# Nanobody mutations at a helical surface of PhoU

The target is the phosphate-specific transport system accessory protein PhoU from Sneathia.

Target sequence: MREKYDEKLNLLNDNLVKMGEMVKEQIANTIRILENQDKEIAKEILQNENDINSMEKNIERLCLNLILHEQPVAKDLRTISSAFKMIIDLERIGDHATDISEIILETKKTLKNIENFKNFIAMSNKTTEMITNSINAYINKDINLANLVIKSDDVVDDLFEKIKKEMIHLIKDTDEDGEKIIEDLLIAKYFERIGDHSVNIAEWAIFSITGEHKNSKIL

Starting nanobody (VHH) sequence: QLQLVETGGGLVKPGGSLRLSCVVSGFTLGLRALAWVRQAPGKELEWVSTISRSKGEIYYEDSVRGRFTISTDNAKNTLYLQMSSLKPEDTAVYYCARAFFGSPGDIGAMYPWGQGTQVTVSS

Co-folded model of the target and the binder:
Amino acid sequence: MREKYDEKLNLLNDNLVKMGEMVKEQIANTIRILENQDKEIAKEILQNENDINSMEKNIERLCLNLILHEQPVAKDLRTISSAFKMIIDLERIGDHATDISEIILETKKTLKNIENFKNFIAMSNKTTEMITNSINAYINKDINLANLVIKSDDVVDDLFEKIKKEMIHLIKDTDEDGEKIIEDLLIAKYFERIGDHSVNIAEWAIFSITGEHKNSKIL
Amino acid sequence: QLQLVETGGGLVKPGGSLRLSCVVSGFTLGLRALAWVRQAPGKELEWVSTISRSKGEIYYEDSVRGRFTISTDNAKNTLYLQMSSLKPEDTAVYYCARAFFGSPGDIGAMYPWGQGTQVTVSS
């Protein structure tokens, strides 16, 4: 009975890692389509979105099964409840990554014509790192890694503010490129939201360890 | 590029009904999320409703819940807003806009927009 419970907890962790890989792949696709926008990439983006949504449901079902059948107490309940909350944020990250790709594909942005390319690459790399670290903080009960994720969001926020300043400057030039300005701001906004969701995951990791969420004791 | 064209506005008496249409073209990943936003005379933009097809989710602003119904016809690439029990307070220019999956009610994240269609509710 205890072995069956431990097997289900290991399966929960394995599925969280798999969901994280799916979400990171969707973020990677936002950069990949700048190099190659063939028809197959759009199909892959949509399939990955479906796979993320299906994995969310699978993890939700596993969490409910663990609560219902194993009657976890205190620390174990925090572990399962944290996973239940974390998959909401992971699914939102997947949604935002798909939204970024949609903008890029519809506006035909490429490496040659995207003005904020370096900043978007930096945001993609940082948010991917934050997702990996937030999941690992949960799995390994690593509160220091979780706090590092929360602090790391400052890099994403600073990149977003840098892009906003650049776009404000471009508006003042009275160019007819107002649509390009809106497109880049939307891309940056969705990367910033991916950072926010990664912070939420790290905060649920802290809750799984301490019973406190945003300094409020819940369990 | 993505284009949205609204039709179906007009003059209607209080308690009446109208159906707004928005024809969409130029999309690449299909129609994923679409919204209606309105602007009453002298007022700020107000989000009305969003439909997210891939999530199967529909969202309404509280003041229209139960009176307005958002829907799509994928074969015609058309978004609809069925409005019933109309009130003078519903008088506005109604815009359709592409919403994004992760921000269904965030007006600041909606792009592009249609030109709008006037709805007037008056005796």
């Amino acid at each position: 009975m205890r072995e069956k419970y431990d097997e289900k907890l290991n399966l929960l962790n394995d599925n969280l890692v798999k969901m994280g890989e799916m979400v990171k792949e969707q973020i990677a696709n936002t950069i990949r389509i700048l190099e190659n926008q063939d028809k197959e990439i759009a199909k892959e983006i949509l399939q990955n979105e479906n796979d993320i949504n299906s994995m969310e449901k699978n993890i939700e079902r596993l969490c409910l099964n663990l609560i219902l059948h194993e009657q976890p107490v205190a620390k174990d309940l925090r572990t399962i409840s944290s996973a239940f909350k974390m998959i909401i944020d992971l699914e939102r990250i997947g949604d935002h990554a798909t939204d970024i790709s949609e903008i890029i594909l519809e506006t035909k942005k490429t490496l040659k014509n995207i003005e904020n390319f370096k900043n978007f690459i930096a945001m993609s790399n940082k948010t991917t790192e934050m997702i990996t670290n937030s999941i690992n903080a949960y799995i390994n009960k690593d509160i220091n890694l979780a706090n590092l994720v929360i602090k790391s969001d400052d890099v994403v926020d600073d990149l977003f503010e840098k892009i906003k300043k650049e776009m404000i400057h471009l508006i003042k030039d009275t160019d007819e490129d107002g649509e390009k300005i809106i497109e880049d701001l939307l891309i940056a906004k969705y990367f910033e939201r991916i950072g926010d969701h990664s912070v939420n995951i790290a905060e649920w990791a802290i809750f799984s360890i301490t019973g406190e969420h945003k300094n409020s004791k819940i369990l | 590029q993505l284009q949205l064209v609204e039709t179906g506005g007009g003059l209607v008496k209080p308690g009446g009904s109208l159906r707004l249409s928005c024809v969409v073209s130029g999309f690449t990943l299909g129609l994923r999320a679409l919204a209606w936003v309105r602007q009453a005379p002298g007022k700020e933009l107000e989000w009305v409703s969003t439909i997210s097809r891939s999530k199967g989710e529909i969202y309404y602003e509280d003041s229209v819940r139960g009176r307005f119904t958002i829907s799509t016809d994928n074969a015609k690439n058309t978004l609809y807003l069925q409005m019933s029990s109309l009130k003078p307070e519903d008088t506005a220019v109604y815009y359709c806009a592409r919403a994004f999956f992760g921000s269904p009610g965030d007006i600041g994240a909606m792009y592009p927009w249609g030109q709008g269609t006037q709805v007037t509710v008056s005796s």

The site is largely helical and acidic. In the starting model, binder CDR1 rests on a nonpolar patch formed by target A42, L46 and L105 and reaches the acids E49, D99 and E102. Binder K55 in CDR2 pairs with target E91 and D95, while CDR3 extends from target D99 toward Y190 and the basic K189 and R193.

All structures here, and all gains, losses and unchanged outcomes, are computed estimates rather than measurements. Numbering is sequential along each chain. Each variant derives from, and is compared with, the best design so far, called the parent sequence.

## CDR1 and the acidic center

The first variant combines L29Y and G30I. Binder L29 lies against target A42, L46, E102 and L105, while G30 only grazes E102. Computed binding goes up, and this becomes the parent sequence. Y29 reaches target D38 and K39 and hydrogen-bonds to the Q37 backbone, I30 covers L46, E102 and L105, and both backbones bond to target E106. Fuller coverage of the patch probably helps, though neither mutation is isolated.

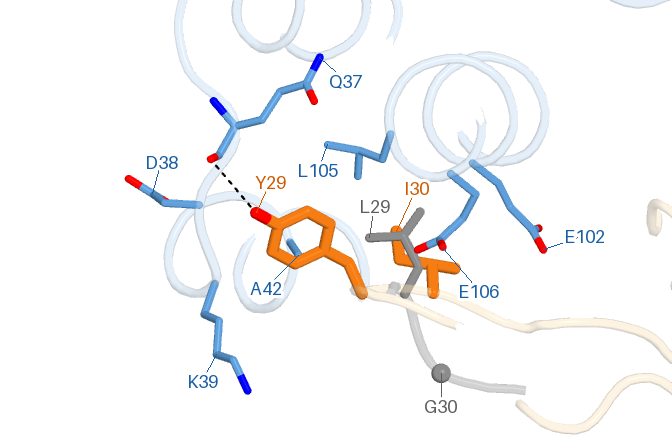
L29Y and G30I near target Q37, A42, L105 and E106, with old side chains gray, new ones orange and target residues blue. The close-ups each come from a single predicted structure, whose polar contacts are dashed; some don't hold up in repeat predictions, and the text doesn't count them.

F100R replaces a CDR3 phenylalanine that contacts target D99, E102, I103 and Y190. The calculation strongly disfavors it and yields no reliable pose. Despite the nearby acids, the position seems to need a ring against target I103 and Y190 more than a positive charge.

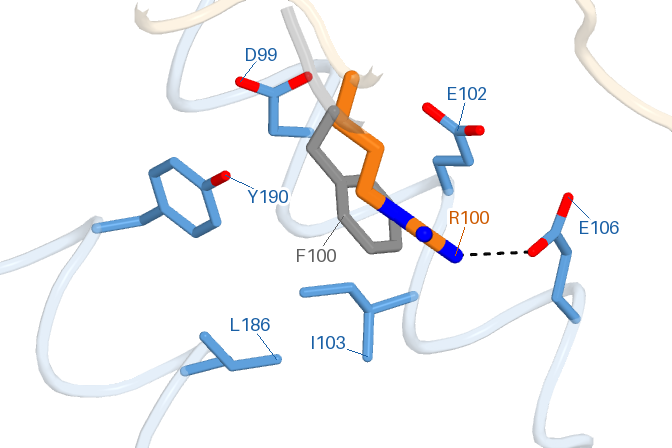
F100R beside target D99, E102, I103 and Y190.

Y29G removes the tyrosine lying along target D38, K39, A42 and L105, and F101I alters a residue touching target D95. The ranking is essentially unchanged, so the parent sequence stays. G29 makes no stable contact, while I101 keeps the D95 contact and a backbone bond to target D99. Neither ring appears essential, unless the mutations offset each other.

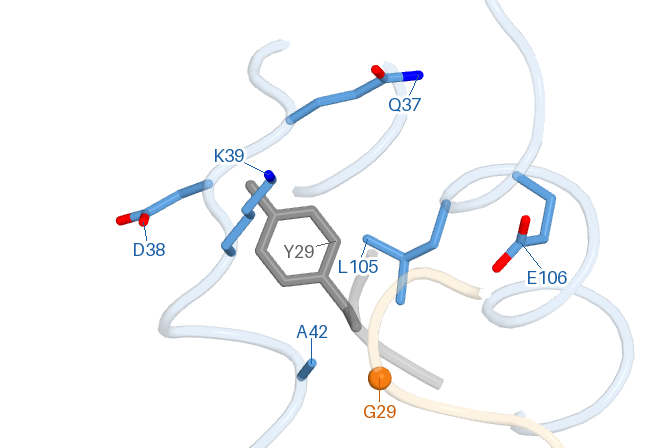
Y29G with target Q37, D38, K39, A42 and L105.

L31Y, S54T and F100Y are introduced together. Binder L31 brushes target E102, S54 brushes E49 and N50, and F100 sits against D99, E102, I103 and Y190. The predicted effect is neutral, and none is kept. Y100 reproduces the phenylalanine contacts and the other positions remain peripheral, suggesting that the ring site tolerates a hydroxyl.

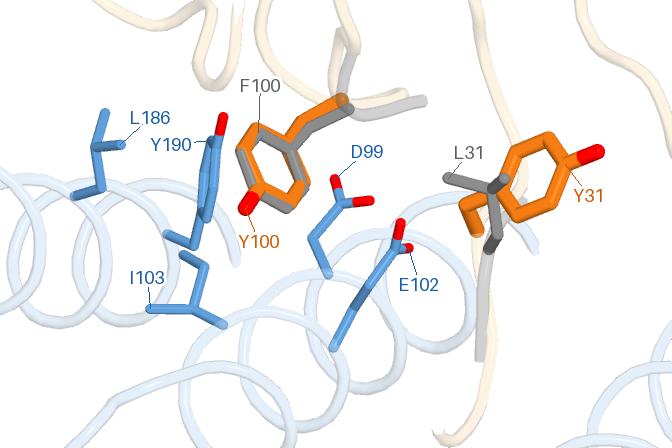
F100Y and L31Y near target D99, E102, I103 and Y190.

R32N changes the arginine that forms salt bridges with target E49, D99 and E102, and F101Y changes the ring beside target D95. Computed binding goes down sharply, with no dependable placement of the binder. Losing the arginine is the likelier cause, since a short, neutral asparagine cannot bridge these acids, but F101Y may contribute.

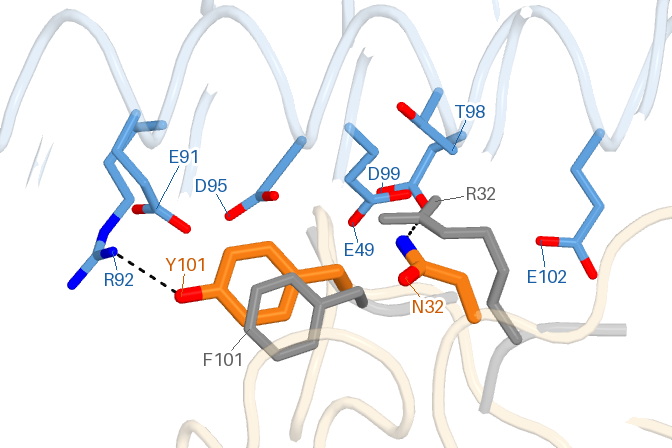
R32N and F101Y among target E49, D95, D99 and E102.

## CDR3 and the helix bearing K189 and R193

The next variant carries F101P, S103E and A109G. In the parent sequence, F101 contacts target D95 and D99, S103 hydrogen-bonds to Y190, and A109 skims L186. The variant ranks higher, and all three mutations are carried forward. Binder E103 lies against target H96 and forms salt bridges with K189 and R193, whereas P101 and G109 touch the target only lightly. Charge pairing is a plausible explanation, although proline and glycine may also reshape the loop.

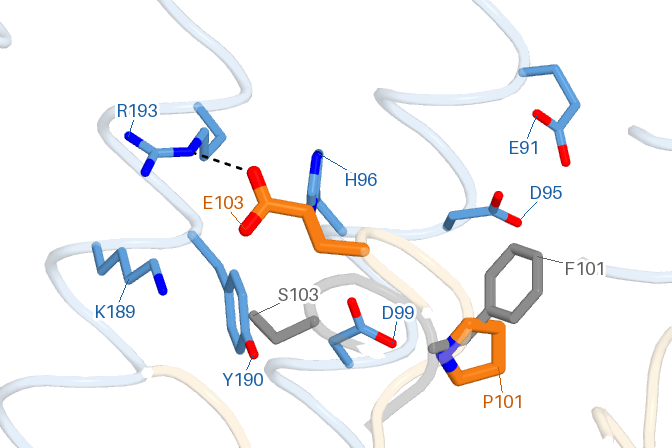
S103E and F101P with target D95, H96, K189 and R193.

G102D and Y111W alter a glycine whose backbone bonds to target D99 and a tyrosine that bonds to target E179 and touches I182. The predicted effect is strongly negative, and no reliable complex emerges. Aspartate could crowd and repel D99, and tryptophan lacks the tyrosine hydroxyl; either might be responsible.

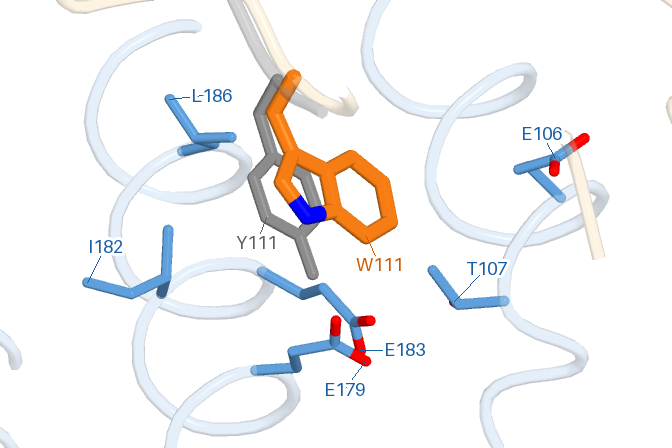
Y111W near target E179, I182, E183 and L186.

G105F places a ring at a CDR3 position with no persistent target contact. It is favored by the calculation and joins the parent sequence. F105 has no persistent contact either, so the interface contacts do not explain the gain. An influence on loop conformation is possible.

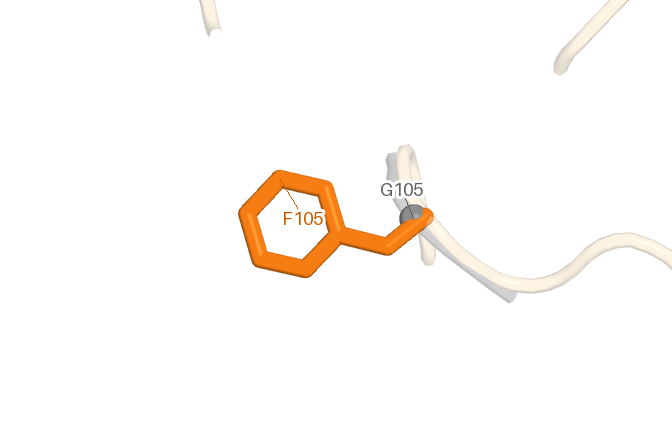
G105F, with no target residue close enough to be drawn.

F100Q, E103R and Y111R change, respectively, the ring against target I103 and Y190, the acid paired with K189 and R193, and the tyrosine bonded to E179. This variant ranks far lower and cannot be placed with confidence. Lost aromatic packing and an arginine facing basic target residues are both plausible causes.

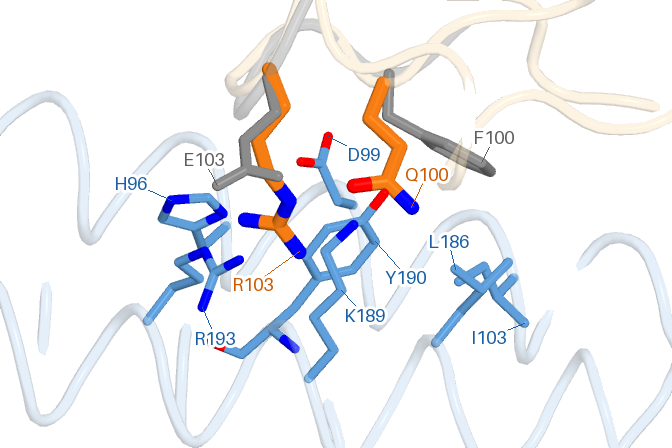
F100Q and E103R near target I103, K189, Y190 and R193.

L31Y and G109V affect marginal contacts, those of binder L31 with target E102 and of G109 with target L186, K189 and Y190. Computed binding falls steeply. V109 now presses against L186 and K189, and binder E103 loses its salt bridge to K189. Because Y31 remains peripheral and was tolerated in an earlier combination, the added bulk at 109 is the more probable cause.

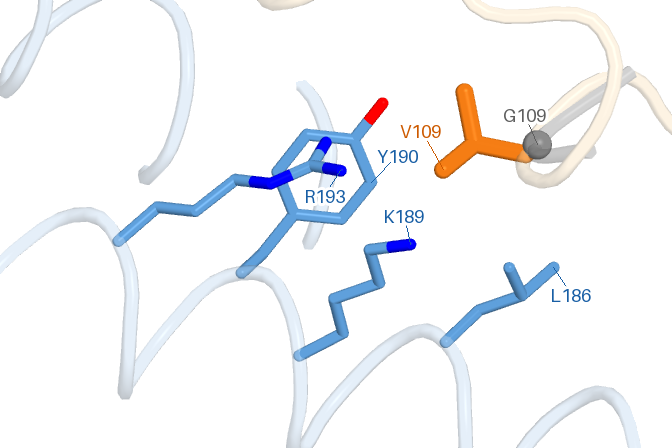
G109V beside target L186, K189, Y190 and R193.

## The nonpolar patch and the basic pair

Y29L and I30G restore the starting residues where the binder covers target A42, L46 and L105, while E103D shortens the acid paired with target K189 and R193. The combination is heavily disfavored. L29 still covers the patch, but G30 hardly reaches the target, the backbone bonds from both positions to target E106 disappear, and binder R32 loses some contacts. D103 pairs only with R193. Both loops may therefore contribute to the decline.

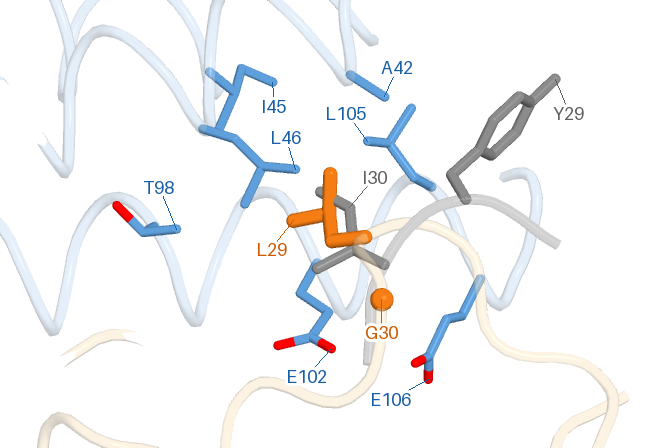
Y29L and I30G with target A42, L46, L105 and E106.

Y29A trims the tyrosine near target Q37 to K39, and D106I replaces a binder acid paired with target K189. The variant ranks much lower. Neither new residue holds a steady contact. Since glycine at 29 was tolerated alongside F101I, loss of the D106 salt bridge is the more likely explanation.

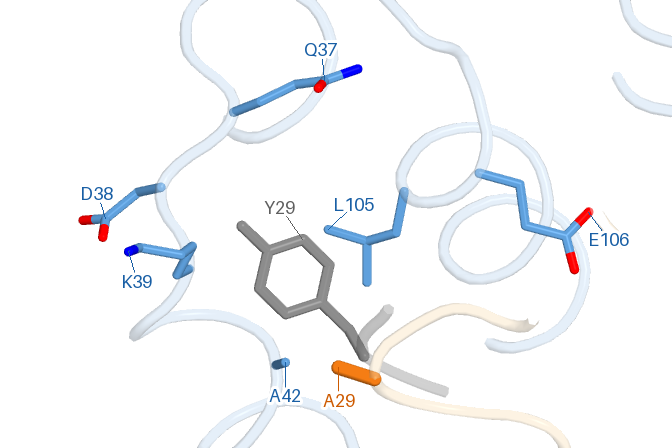
Y29A near target Q37, D38, K39, A42 and L105.

Y29L and I30L modify the residues over the nonpolar patch, and S52N changes a CDR2 serine with no lasting target contact. The predicted effect is negative, though less severe than for the preceding variant. L29 retains only target A42, L30 still covers the patch, and N52 stays unengaged. Backbone bonds from positions 29 and 30 to target E106, and from binder R32 to E102, are lost, suggesting that nonpolar coverage alone does not seat CDR1 as well.

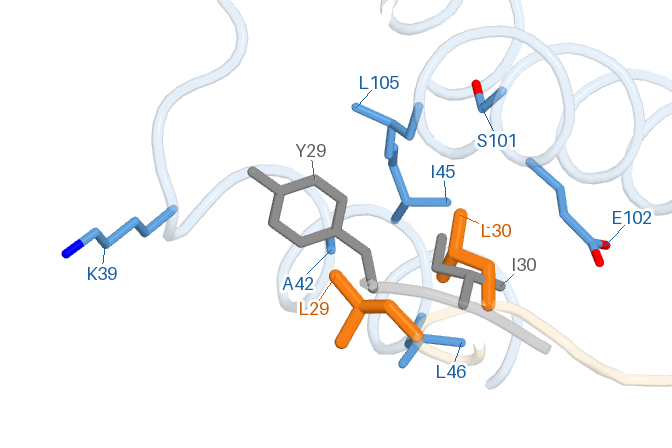
I30L and Y29L against target A42, I45, L46 and L105.

## The acidic cluster and its surroundings

F27Y, R32Y and E103Y each introduce tyrosine. Binder F27 grazes target E106, R32 bridges E49, D99 and E102, and E103 pairs with K189 and R193. Computed binding drops substantially, leaving no trustworthy pose. Removing complementary charges from both the acidic and the basic region probably accounts for this.

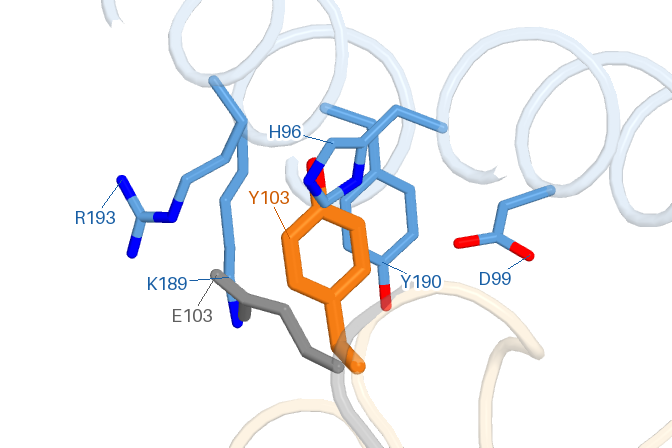
E103Y near target H96, K189, Y190 and R193.

R32N is next paired with D106E, changing the arginine at the acidic cluster and lengthening the binder acid that meets target K189. The calculation disfavors the pair by a wide margin and does not settle on a pose. D106E preserves charge and both R32N variants fare badly, which points toward the arginine without isolating it.

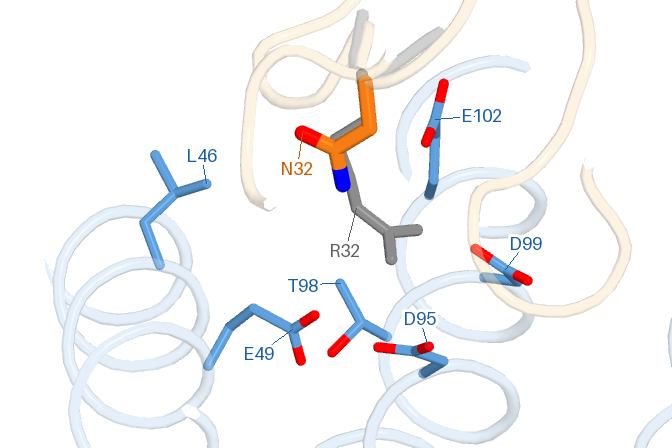
R32N among target E49, T98, D99 and E102.

R32E, F100W and E103A reverse the charge facing the acidic cluster, enlarge the ring on target I103 and Y190, and remove the acid facing K189 and R193. The predicted effect is large and negative, and no credible complex is obtained. Repulsion between binder E32 and the target acids is likely, but the tolerance for tryptophan at 100 cannot be judged separately.

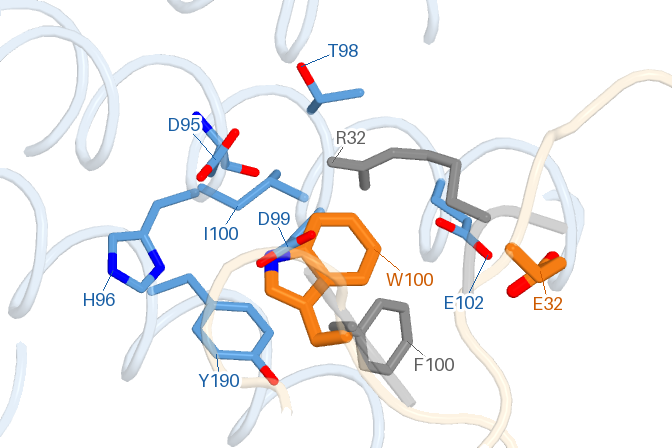
F100W and R32E with target D95, D99, E102 and Y190.

## The whole interface

The best design is the G105F variant, which also carries L29Y, G30I, F101P, S103E and A109G. It ranks far higher than the starting nanobody, and its interface is predicted with confidence.

Final sequence: QLQLVETGGGLVKPGGSLRLSCVVSGFTYILRALAWVRQAPGKELEWVSTISRSKGEIYYEDSVRGRFTISTDNAKNTLYLQMSSLKPEDTAVYYCARAFPGEPFDIGGMYPWGQGTQVTVSS

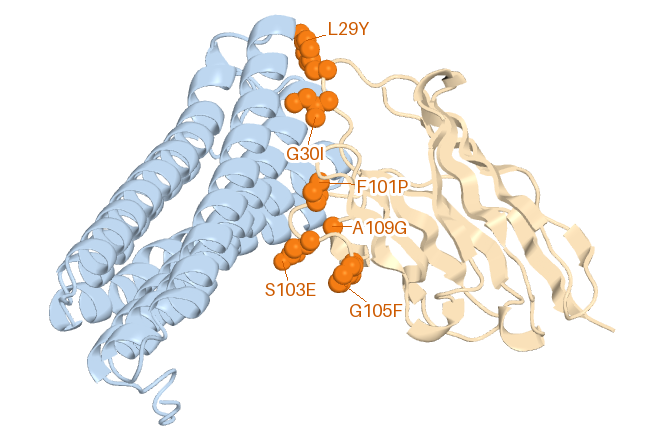
The final complex, with the target pale blue, the binder pale orange and side chains that differ from the start as orange spheres.

The predictions favor a binder that matches both charged regions of this site, although most of the evidence comes from combined mutations. On the acidic side, binder R32 bridges target E49, D99 and E102, accompanied by salt bridges from K55 and R98, which were never varied. On the basic side, binder E103 reaches target K189 and R193, and binder D106 also pairs with K189.

The preferred packing comes from phenylalanine or tyrosine at binder position 100, against target I103 and Y190, and from isoleucine at 30 on the nonpolar patch, with the CDR1 backbone bonded to target E106. Binder positions 29 and 101 appear more permissive, and F105 is favored without a steady contact of its own.

The calculations argue against removing or reversing the binder charges at 32, 103 and 106, or replacing the ring at 100 with a flexible polar side chain. More tentatively, they favor keeping Y111 and avoiding bulk at G102 and G109, where a larger residue may disturb a backbone bond or a neighboring salt bridge.